# Nanobody substitutions against an Amycolatopsis DUF6917 protein

The target is a DUF6917 domain-containing protein from Amycolatopsis.

Target sequence: MREDGPKREITGTVVKVLVHHRDDRGMSLEPFASRCVRVGEVHELVTTNHQDTAPGARIDRVAFLGFAEIDRAGVIDRGDEVWLGDELVGTVLGFDGCHFPNHYNILIHTARPVSGEEIGLKPEGEVRFRGRW

Starting nanobody, numbered sequentially: EVQLVESGGGLVQPGGSLRLSCAASGYTKSPAIMGWYRQAPGKGREFVAAIARLEFREYADSVKGRFTISRDNSKNTVYLQMNSLRAEDTAVYYCAASYRPDPDDIYWGQGTQVTVSS

Co-folded model of the target and the binder:
Amino acid sequence: MREDGPKREITGTVVKVLVHHRDDRGMSLEPFASRCVRVGEVHELVTTNHQDTAPGARIDRVAFLGFAEIDRAGVIDRGDEVWLGDELVGTVLGFDGCHFPNHYNILIHTARPVSGEEIGLKPEGEVRFRGRW
Amino acid sequence: EVQLVESGGGLVQPGGSLRLSCAASGYTKSPAIMGWYRQAPGKGREFVAAIARLEFREYADSVKGRFTISRDNSKNTVYLQMNSLRAEDTAVYYCAASYRPDPDDIYWGQGTQVTVSS
Repeated sequence: MREDGPKREITGTVVKVLVHHRDDRGMSLEPFASRCVRVGEVHELVTTNHQDTAPGARIDRVAFLGFAEIDRAGVIDRGDEVWLGDELVGTVLGFDGCHFPNHYNILIHTARPVSGEEIGLKPEGEVRFRGRW
Repeated sequence: EVQLVESGGGLVQPGGSLRLSCAASGYTKSPAIMGWYRQAPGKGREFVAAIARLEFREYADSVKGRFTISRDNSKNTVYLQMNSLRAEDTAVYYCAASYRPDPDDIYWGQGTQVTVSS
């Protein structure tokens, strides 16, 4: 039984670009497939080529895009497309809360781990989270 | 004006292979997403595969493991390598491209026929 209908696209603005990779980061995938976000929240965007969505899955190979401020509130779901400007970089894998309540790490499944610097991300760049229909 | 030109369709026996190509023109940069849809007689158009400029790939479940999508950004061209073809793969295959993250911003080719029969 399908539970979800259409939803608002969530938009954000890059506020800080990151440059680094980690091969043994040890992030832990939260069991929840969705996260409500409010305008003004700042969250970290992290890329990985891991695909395992089991609750608590260990995510080690990562690269960091940066931090984004939420400009339009909504619900981010696993599987949402992640656009940085005109680039589709991947889809939301899930969330890691190791820095909660300061912020969440939004884990993004990408073809390969890429940092913000490597793909030319700039402060004030646009981020979109778009549901698939 | 953006134009998409497909090639590589044809008649092939079950178990055979074909390689489709689609070249995009009429825009100053490569498409953000290129991909393939297909439409069999009497059915709706269905998603087959897509590839983003940064090489993120998606496949329909029915083609995973048999089809491989790739692209050459310097030529604005997407390729679909279709292996282990089956009769149910018979369809008109349409190239699709999008330059912006707008779900209504999709350009379509004219289609190329793929027929799989003995």

Every structure and effect on binding described here comes from computation, not experiment.

## CDR3 and CDR1

The nanobody's Pro101 lies against the target's Trp83, Asp86 and Arg128, and its backbone hydrogen-bonds to Arg130. What does changing proline 101 to lysine do?

Prediction: The substitution is neutral, and the starting design remains the incumbent. Lys101 forms a salt bridge with the target's Glu9 but sits near the positive Arg128, while binder Lys29 loses its bridge to Asp86. These effects may cancel.

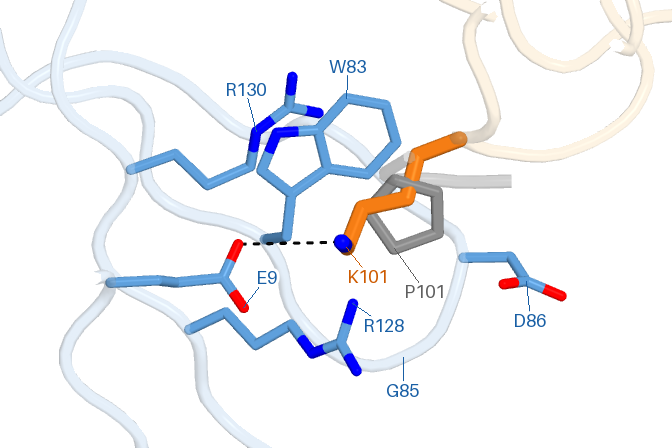
Proline 101 to lysine near the target's Glu9 and Arg128, with the old side chain gray, the new one orange and target residues blue. Only one of the repeated predictions is pictured each time, with dashes for its possible hydrogen bonds; a bond that most other predictions lack is treated as absent in the text.

Ile33 rests on the target's Trp83 and Leu88, and Tyr99 grazes Asp86. What about isoleucine 33 to phenylalanine with tyrosine 99 to asparagine?

Prediction: The mutant ranks far worse. It has no reliable placement on the target, so contacts cannot explain the result.

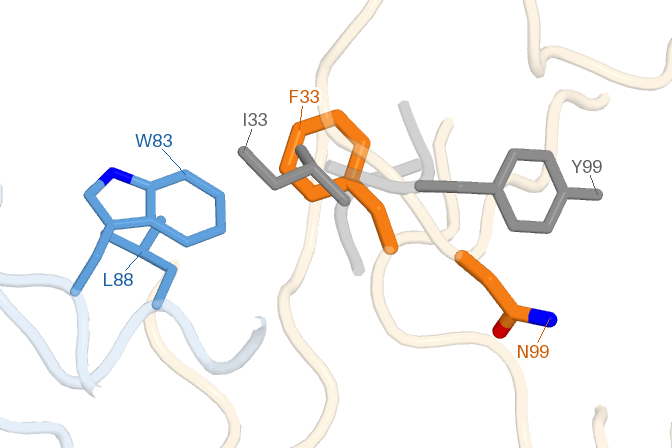
Isoleucine 33 to phenylalanine and tyrosine 99 to asparagine, with the target's Trp83 and Leu88.

## CDR2 and neighbouring loops

Glu58 forms a salt bridge with the target's Arg132 but lies near the like-charged Glu81. How does glutamate 58 to tyrosine fare?

Prediction: It is beneficial and becomes the incumbent. Tyr58 hydrogen-bonds to Glu81 and leans on Arg132, while binder Ile33 and Tyr37 gain contact with the target's Trp133. Replacing repulsion with a hydrogen bond probably outweighs the lost bridge.

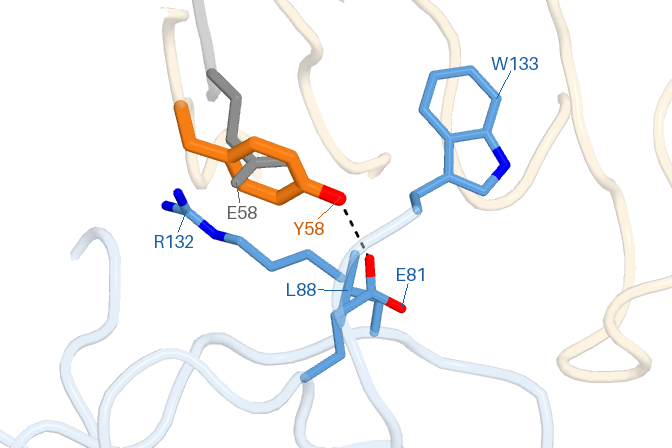
Glutamate 58 to tyrosine beside the target's Glu81 and Arg132.

Ile33 now touches the target's Leu88 and Trp133, and Leu54 touches Glu87. What follows from isoleucine 33 to aspartate plus leucine 54 to methionine?

Prediction: Expected affinity falls sharply, and the complex is too uncertain to interpret. An acid may suit this hydrophobic patch near the target's Glu81 poorly, though its effect is not isolated.

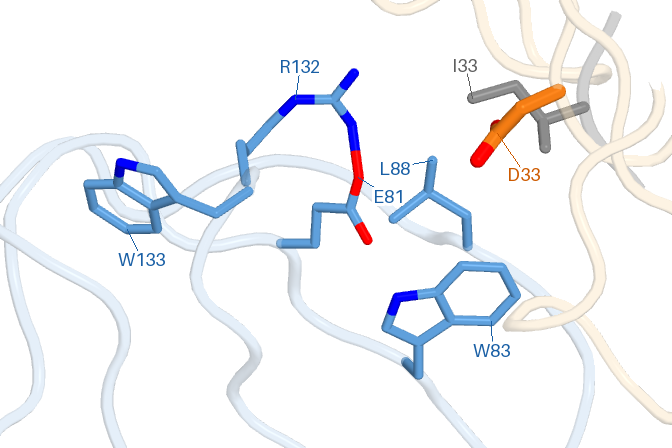
Isoleucine 33 to aspartate near the target's Glu81, Leu88 and Trp133.

Lys29 skims the target's Asp86, Tyr58 engages Glu81 and Arg132, and Ser98 hydrogen-bonds to Trp133. What if lysine 29 to asparagine, tyrosine 58 to tryptophan and serine 98 to leucine are combined?

Prediction: The combination is strongly deleterious. Asn29 makes no lasting contact, Trp58 meets the target's Leu88, and Leu98 meets Trp83 and Trp133. Hydrogen bonds from binder positions 37, 58 and 98 disappear, and the new nonpolar contacts apparently cannot compensate.

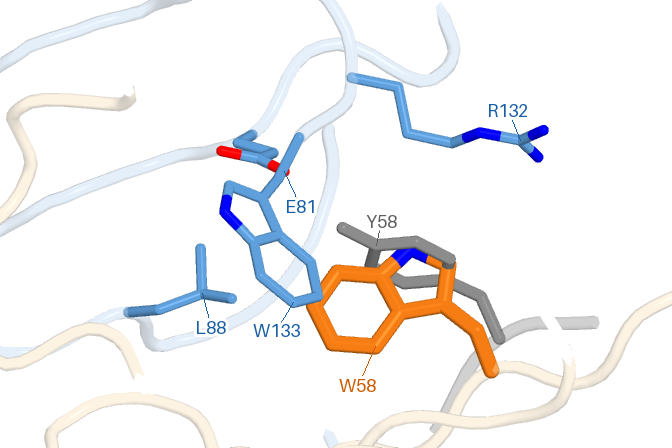
Tyrosine 58 to tryptophan among the target's Glu81, Leu88 and Arg132.

Ile33 adjoins the target's Leu88 and Trp133, while Phe56 covers Gly90, Thr91, His109 and Thr110. How do isoleucine 33 to lysine and phenylalanine 56 to leucine compare?

Prediction: The pair is expected to enhance affinity, and both substitutions carry forward. Lys33 keeps the old contacts, reaches Trp83 and forms a salt bridge with the target's Glu81. Leu56 retains all but Thr91. Lysine plausibly fits because its hydrocarbon stem lies on nonpolar residues while its tip reaches the acid, but credit cannot be divided.

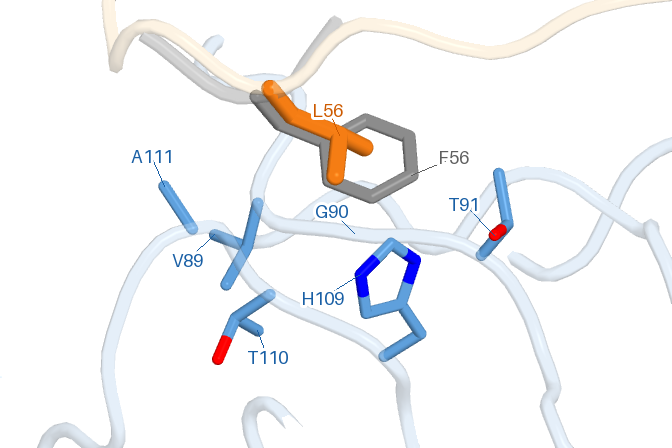
Phenylalanine 56 to leucine by the target's Gly90, His109 and Thr110.

## CDR3 and the target's charged residues

Ser98 brushes the target's Trp83 and Trp133, and Arg100 forms a salt bridge with Asp86. What happens with serine 98 to methionine and arginine 100 to asparagine?

Prediction: The mutant ranks worse. Met98 makes only slight contact, and Asn100 touches Asp86 without pairing charges. Binder Asp102 also loses its bridge to the target's Arg128, so weaker electrostatics is a likely cause.

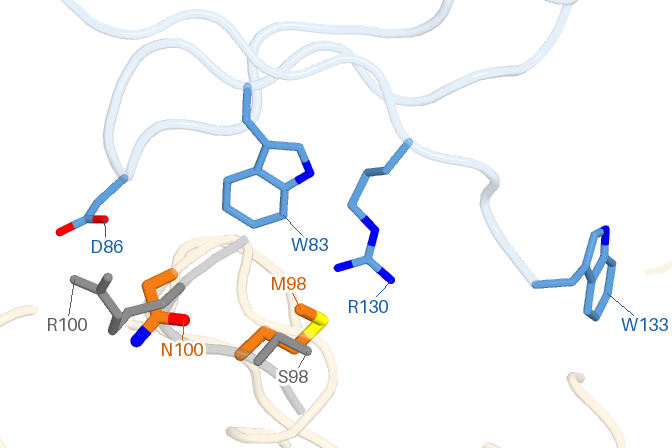
Arginine 100 to asparagine and serine 98 to methionine near the target's Trp83 and Asp86.

Ala52 sits on the target's Leu88, and Asp102 pairs with Arg128. What is the effect of alanine 52 to leucine with aspartate 102 to tyrosine?

Prediction: Modelled affinity falls. Leu52 finds no new partner. Tyr102 lies along the target's Arg128 and gains a backbone hydrogen bond to Arg130, but gives up the salt bridge. That loss may contribute, along with contacts shed by binder Lys33, Phe47 and Leu56.

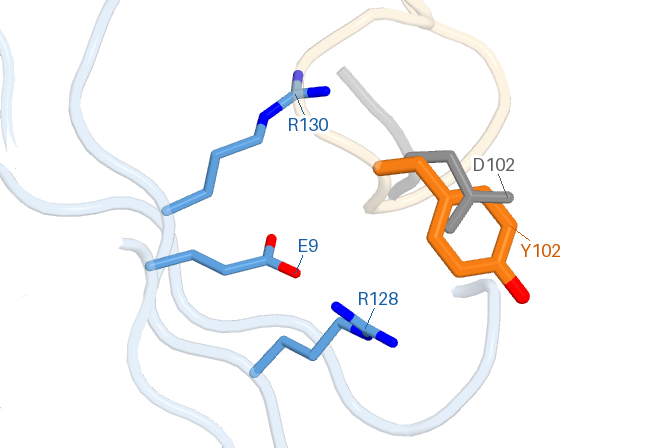
Aspartate 102 to tyrosine by the target's Arg128 and Arg130.

Pro101 still contacts the target's Trp83, Asp86, Arg128 and Arg130. What does proline 101 to tryptophan do?

Prediction: It is tolerated, leaving the incumbent in place. Trp101 reaches the target's Gly85 and adds a backbone hydrogen bond to Asp86, perhaps offset by binder Asp102 losing its bridge to Arg128.

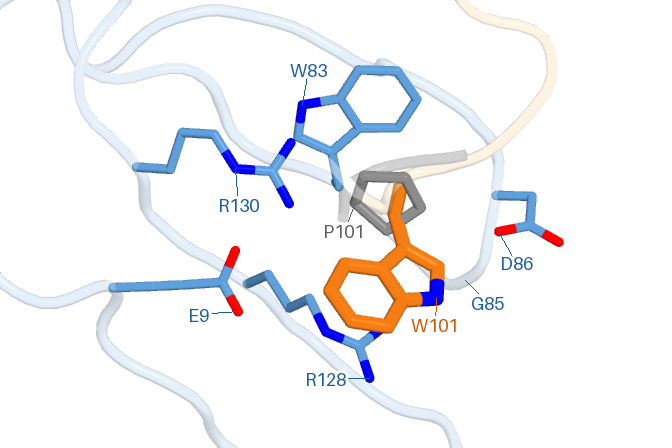
Proline 101 to tryptophan near the target's Trp83, Gly85 and Arg128.

Lys33 bridges to the target's Glu81, and Pro101 lies against Trp83, Asp86 and Arg128. How do lysine 33 to threonine and proline 101 to threonine fare?

Prediction: They are severely damaging, with no dependable binding geometry. Threonine cannot supply the charge of Lys33, a possible but unisolated cause.

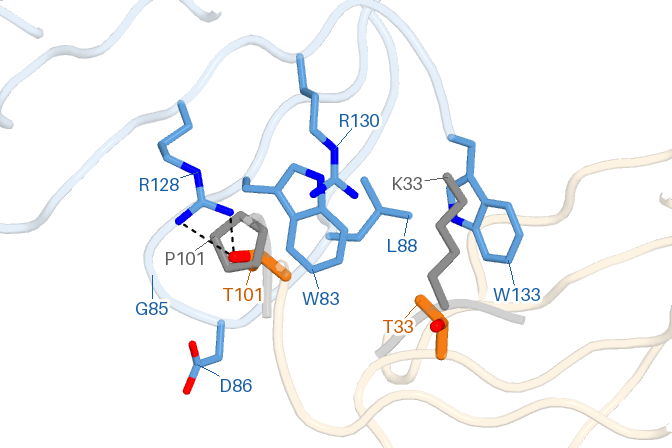
Threonine substitutions at 33 and 101, with the target's Trp83, Leu88 and Arg128.

## The loops around the target's Trp83 and Leu88

Ala32 touches the target's Trp83, Leu56 covers Gly90, His109 and Thr110, and Pro103 grazes Glu9 and Arg130. What about alanine 32 to glycine, leucine 56 to serine and proline 103 to lysine?

Prediction: This mutant ranks much worse. Gly32 and Lys103 make only faint contact. Ser56 hydrogen-bonds to the target's Ala111 backbone but leaves Gly90 and His109, and binder Tyr58 loses Glu81. The smaller residues at 32 and 56 probably loosen the fit.

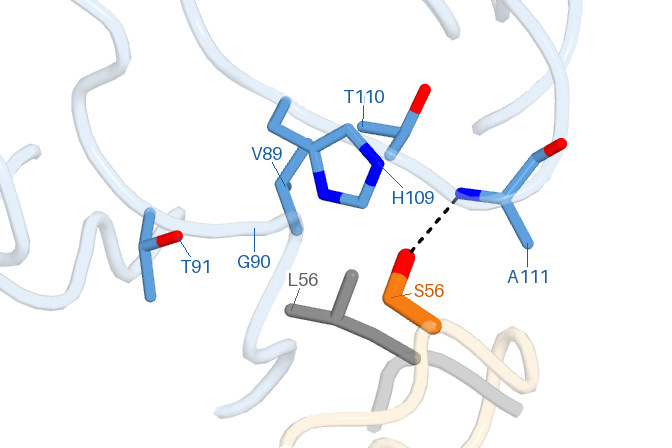
Leucine 56 to serine near the target's His109, Thr110 and Ala111.

Ala32 and Pro101 both touch the target's Trp83, and Asp102 pairs with Arg128. What comes of alanine 32 to valine, proline 101 to alanine and aspartate 102 to glutamate?

Prediction: The set is advantageous and becomes the incumbent. Val32 adds contact with the target's Glu87, Ala101 makes backbone hydrogen bonds to Asp86, Arg128 and Arg130, and Glu102 preserves the salt bridge. Removing proline frees a backbone NH, which may help, although the lysine and tryptophan mutants suggest this alone is insufficient.

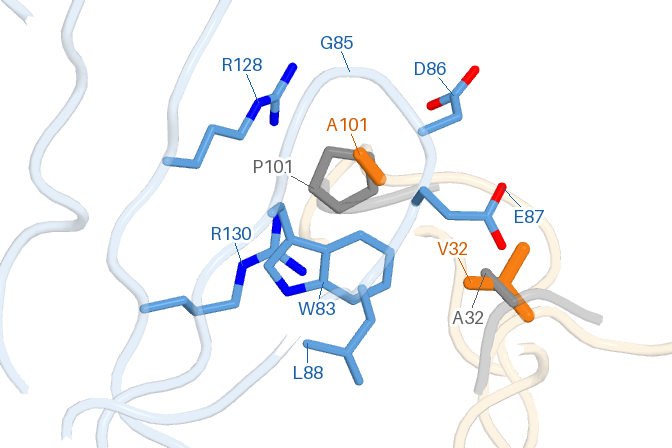
Proline 101 to alanine and alanine 32 to valine around the target's Trp83, Asp86 and Glu87.

Lys33 pairs with the target's Glu81, Leu54 touches Val89, and Ala101 rests on Trp83 and Asp86. What about lysine 33 to histidine, leucine 54 to lysine and alanine 101 to aspartate?

Prediction: Computed affinity drops steeply, and no convincing complex emerges. Histidine, shorter and mostly uncharged, may fail to replace lysine, but any of these substitutions could be responsible.

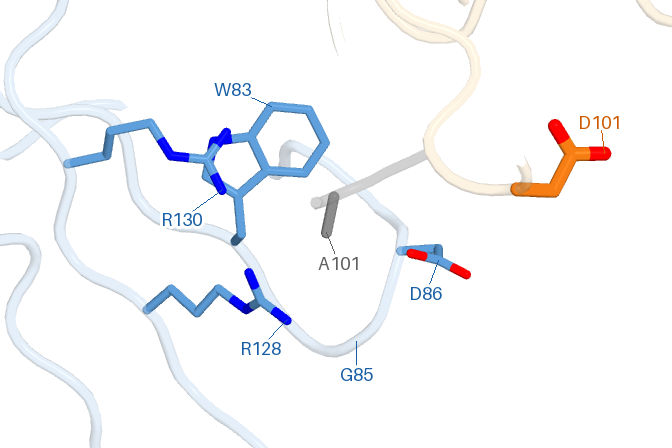
Alanine 101 to aspartate, overlaid on the earlier design's pose, near the target's Asp86 and Arg128.

Ala52 meets the target's Leu88, Glu55 skims Ala111, and Ala101 adjoins Asp86. How do alanine 52 to serine, glutamate 55 to asparagine and alanine 101 to aspartate rank?

Prediction: Far worse, again without a trustworthy placement. Asp101 is shared with the previous mutant and might be repelled by the target's Asp86, though it is never tested alone.

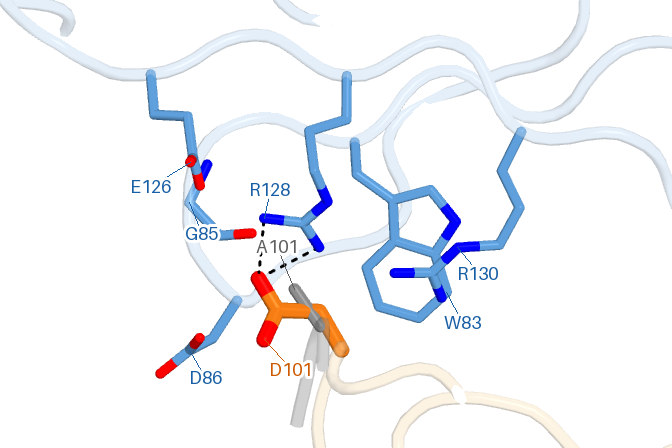
Alanine 101 to aspartate with the target's Asp86, Glu126 and Arg128.

Leu56 lies by the target's His109, Tyr58 hydrogen-bonds to Glu81, and Pro103 touches Arg130. What follows from leucine 56 to isoleucine, tyrosine 58 to tryptophan and proline 103 to aspartate?

Prediction: They are expected to reduce affinity greatly. Ile56 adds the target's Ala111, but Asp103 has no stable partner and Trp58 abandons Glu81 and Arg132. Both Trp58 mutants lose the Glu81 hydrogen bond, suggesting that tyrosine's hydroxyl matters.

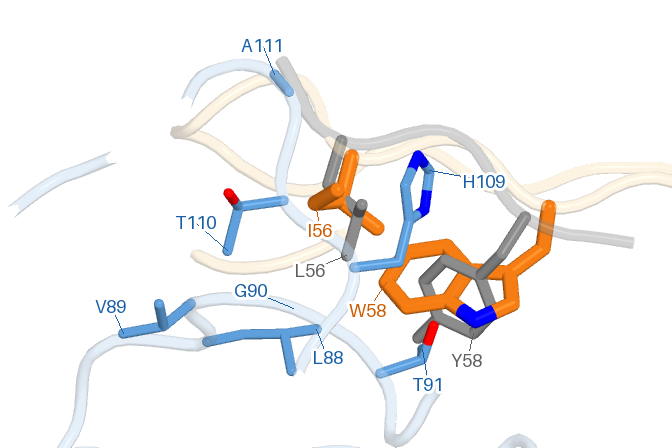
Leucine 56 to isoleucine and tyrosine 58 to tryptophan along the target's Leu88, Thr91 and His109.

Lys33 contacts the target's Glu81 and Leu88, and Pro103 contacts Arg130. What about lysine 33 to tyrosine with proline 103 to glutamine?

Prediction: The pair is highly deleterious, and its placement is unresolved. Tyrosine cannot form the Glu81 salt bridge, though the change at 103 may also matter.

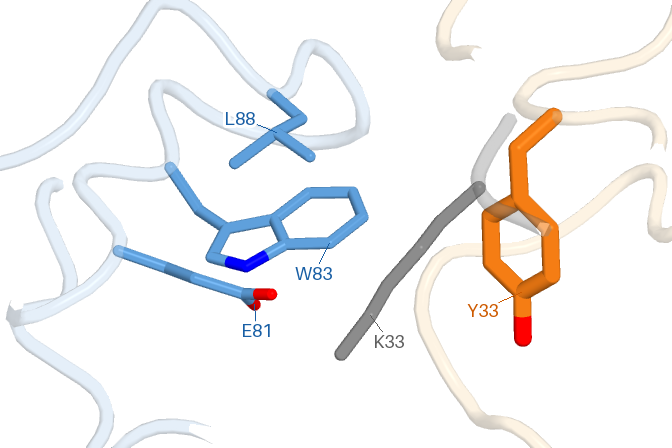
Lysine 33 to tyrosine by the target's Glu81, Trp83 and Leu88.

## What the target wants

The best design carries Val32, Lys33, Leu56, Tyr58, Ala101 and Glu102. It ranks far better than the start, with a confidently predicted interface.

Final sequence: EVQLVESGGGLVQPGGSLRLSCAASGYTKSPVKMGWYRQAPGKGREFVAAIARLELRYYADSVKGRFTISRDNSKNTVYLQMNSLRAEDTAVYYCAASYRAEPDDIYWGQGTQVTVSS

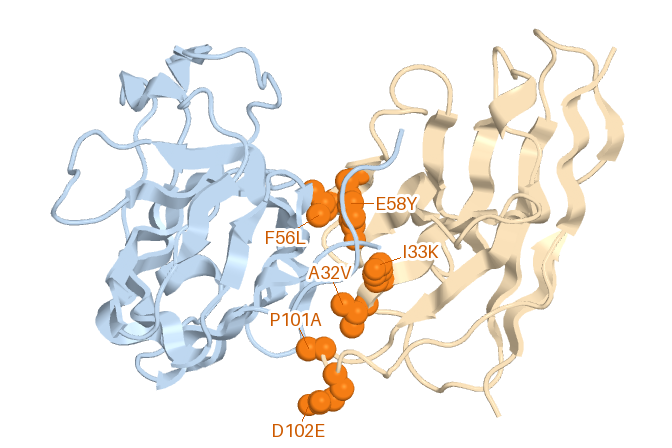
The final complex, target pale blue and binder pale orange, with changed side chains as orange spheres.

The predictions favor meeting the target's Glu81 with lysine at binder position 33 and tyrosine at 58, both of which also touch Leu88. They favor compact nonpolar residues at 32 and 52 against the target's Trp83 and Leu88, and leucine at 56 over Gly90, His109 and Thr110. Binder position 101 accepts varied side chains, with alanine's backbone well placed for hydrogen bonds, and an acid at 102 complements the target's Arg128. The binder's unchanged Arg53 pairs with Glu87, while framework Tyr37 and Phe47 hold the target's Arg132–Trp133 tail.

The predictions disfavor an acid at 58 beside Glu81. More tentatively, since these substitutions come only in combinations, they argue against aromatic or short polar residues at 33, tryptophan at 58, serine at 56, aspartate at 101, and replacing Arg100 or Pro103.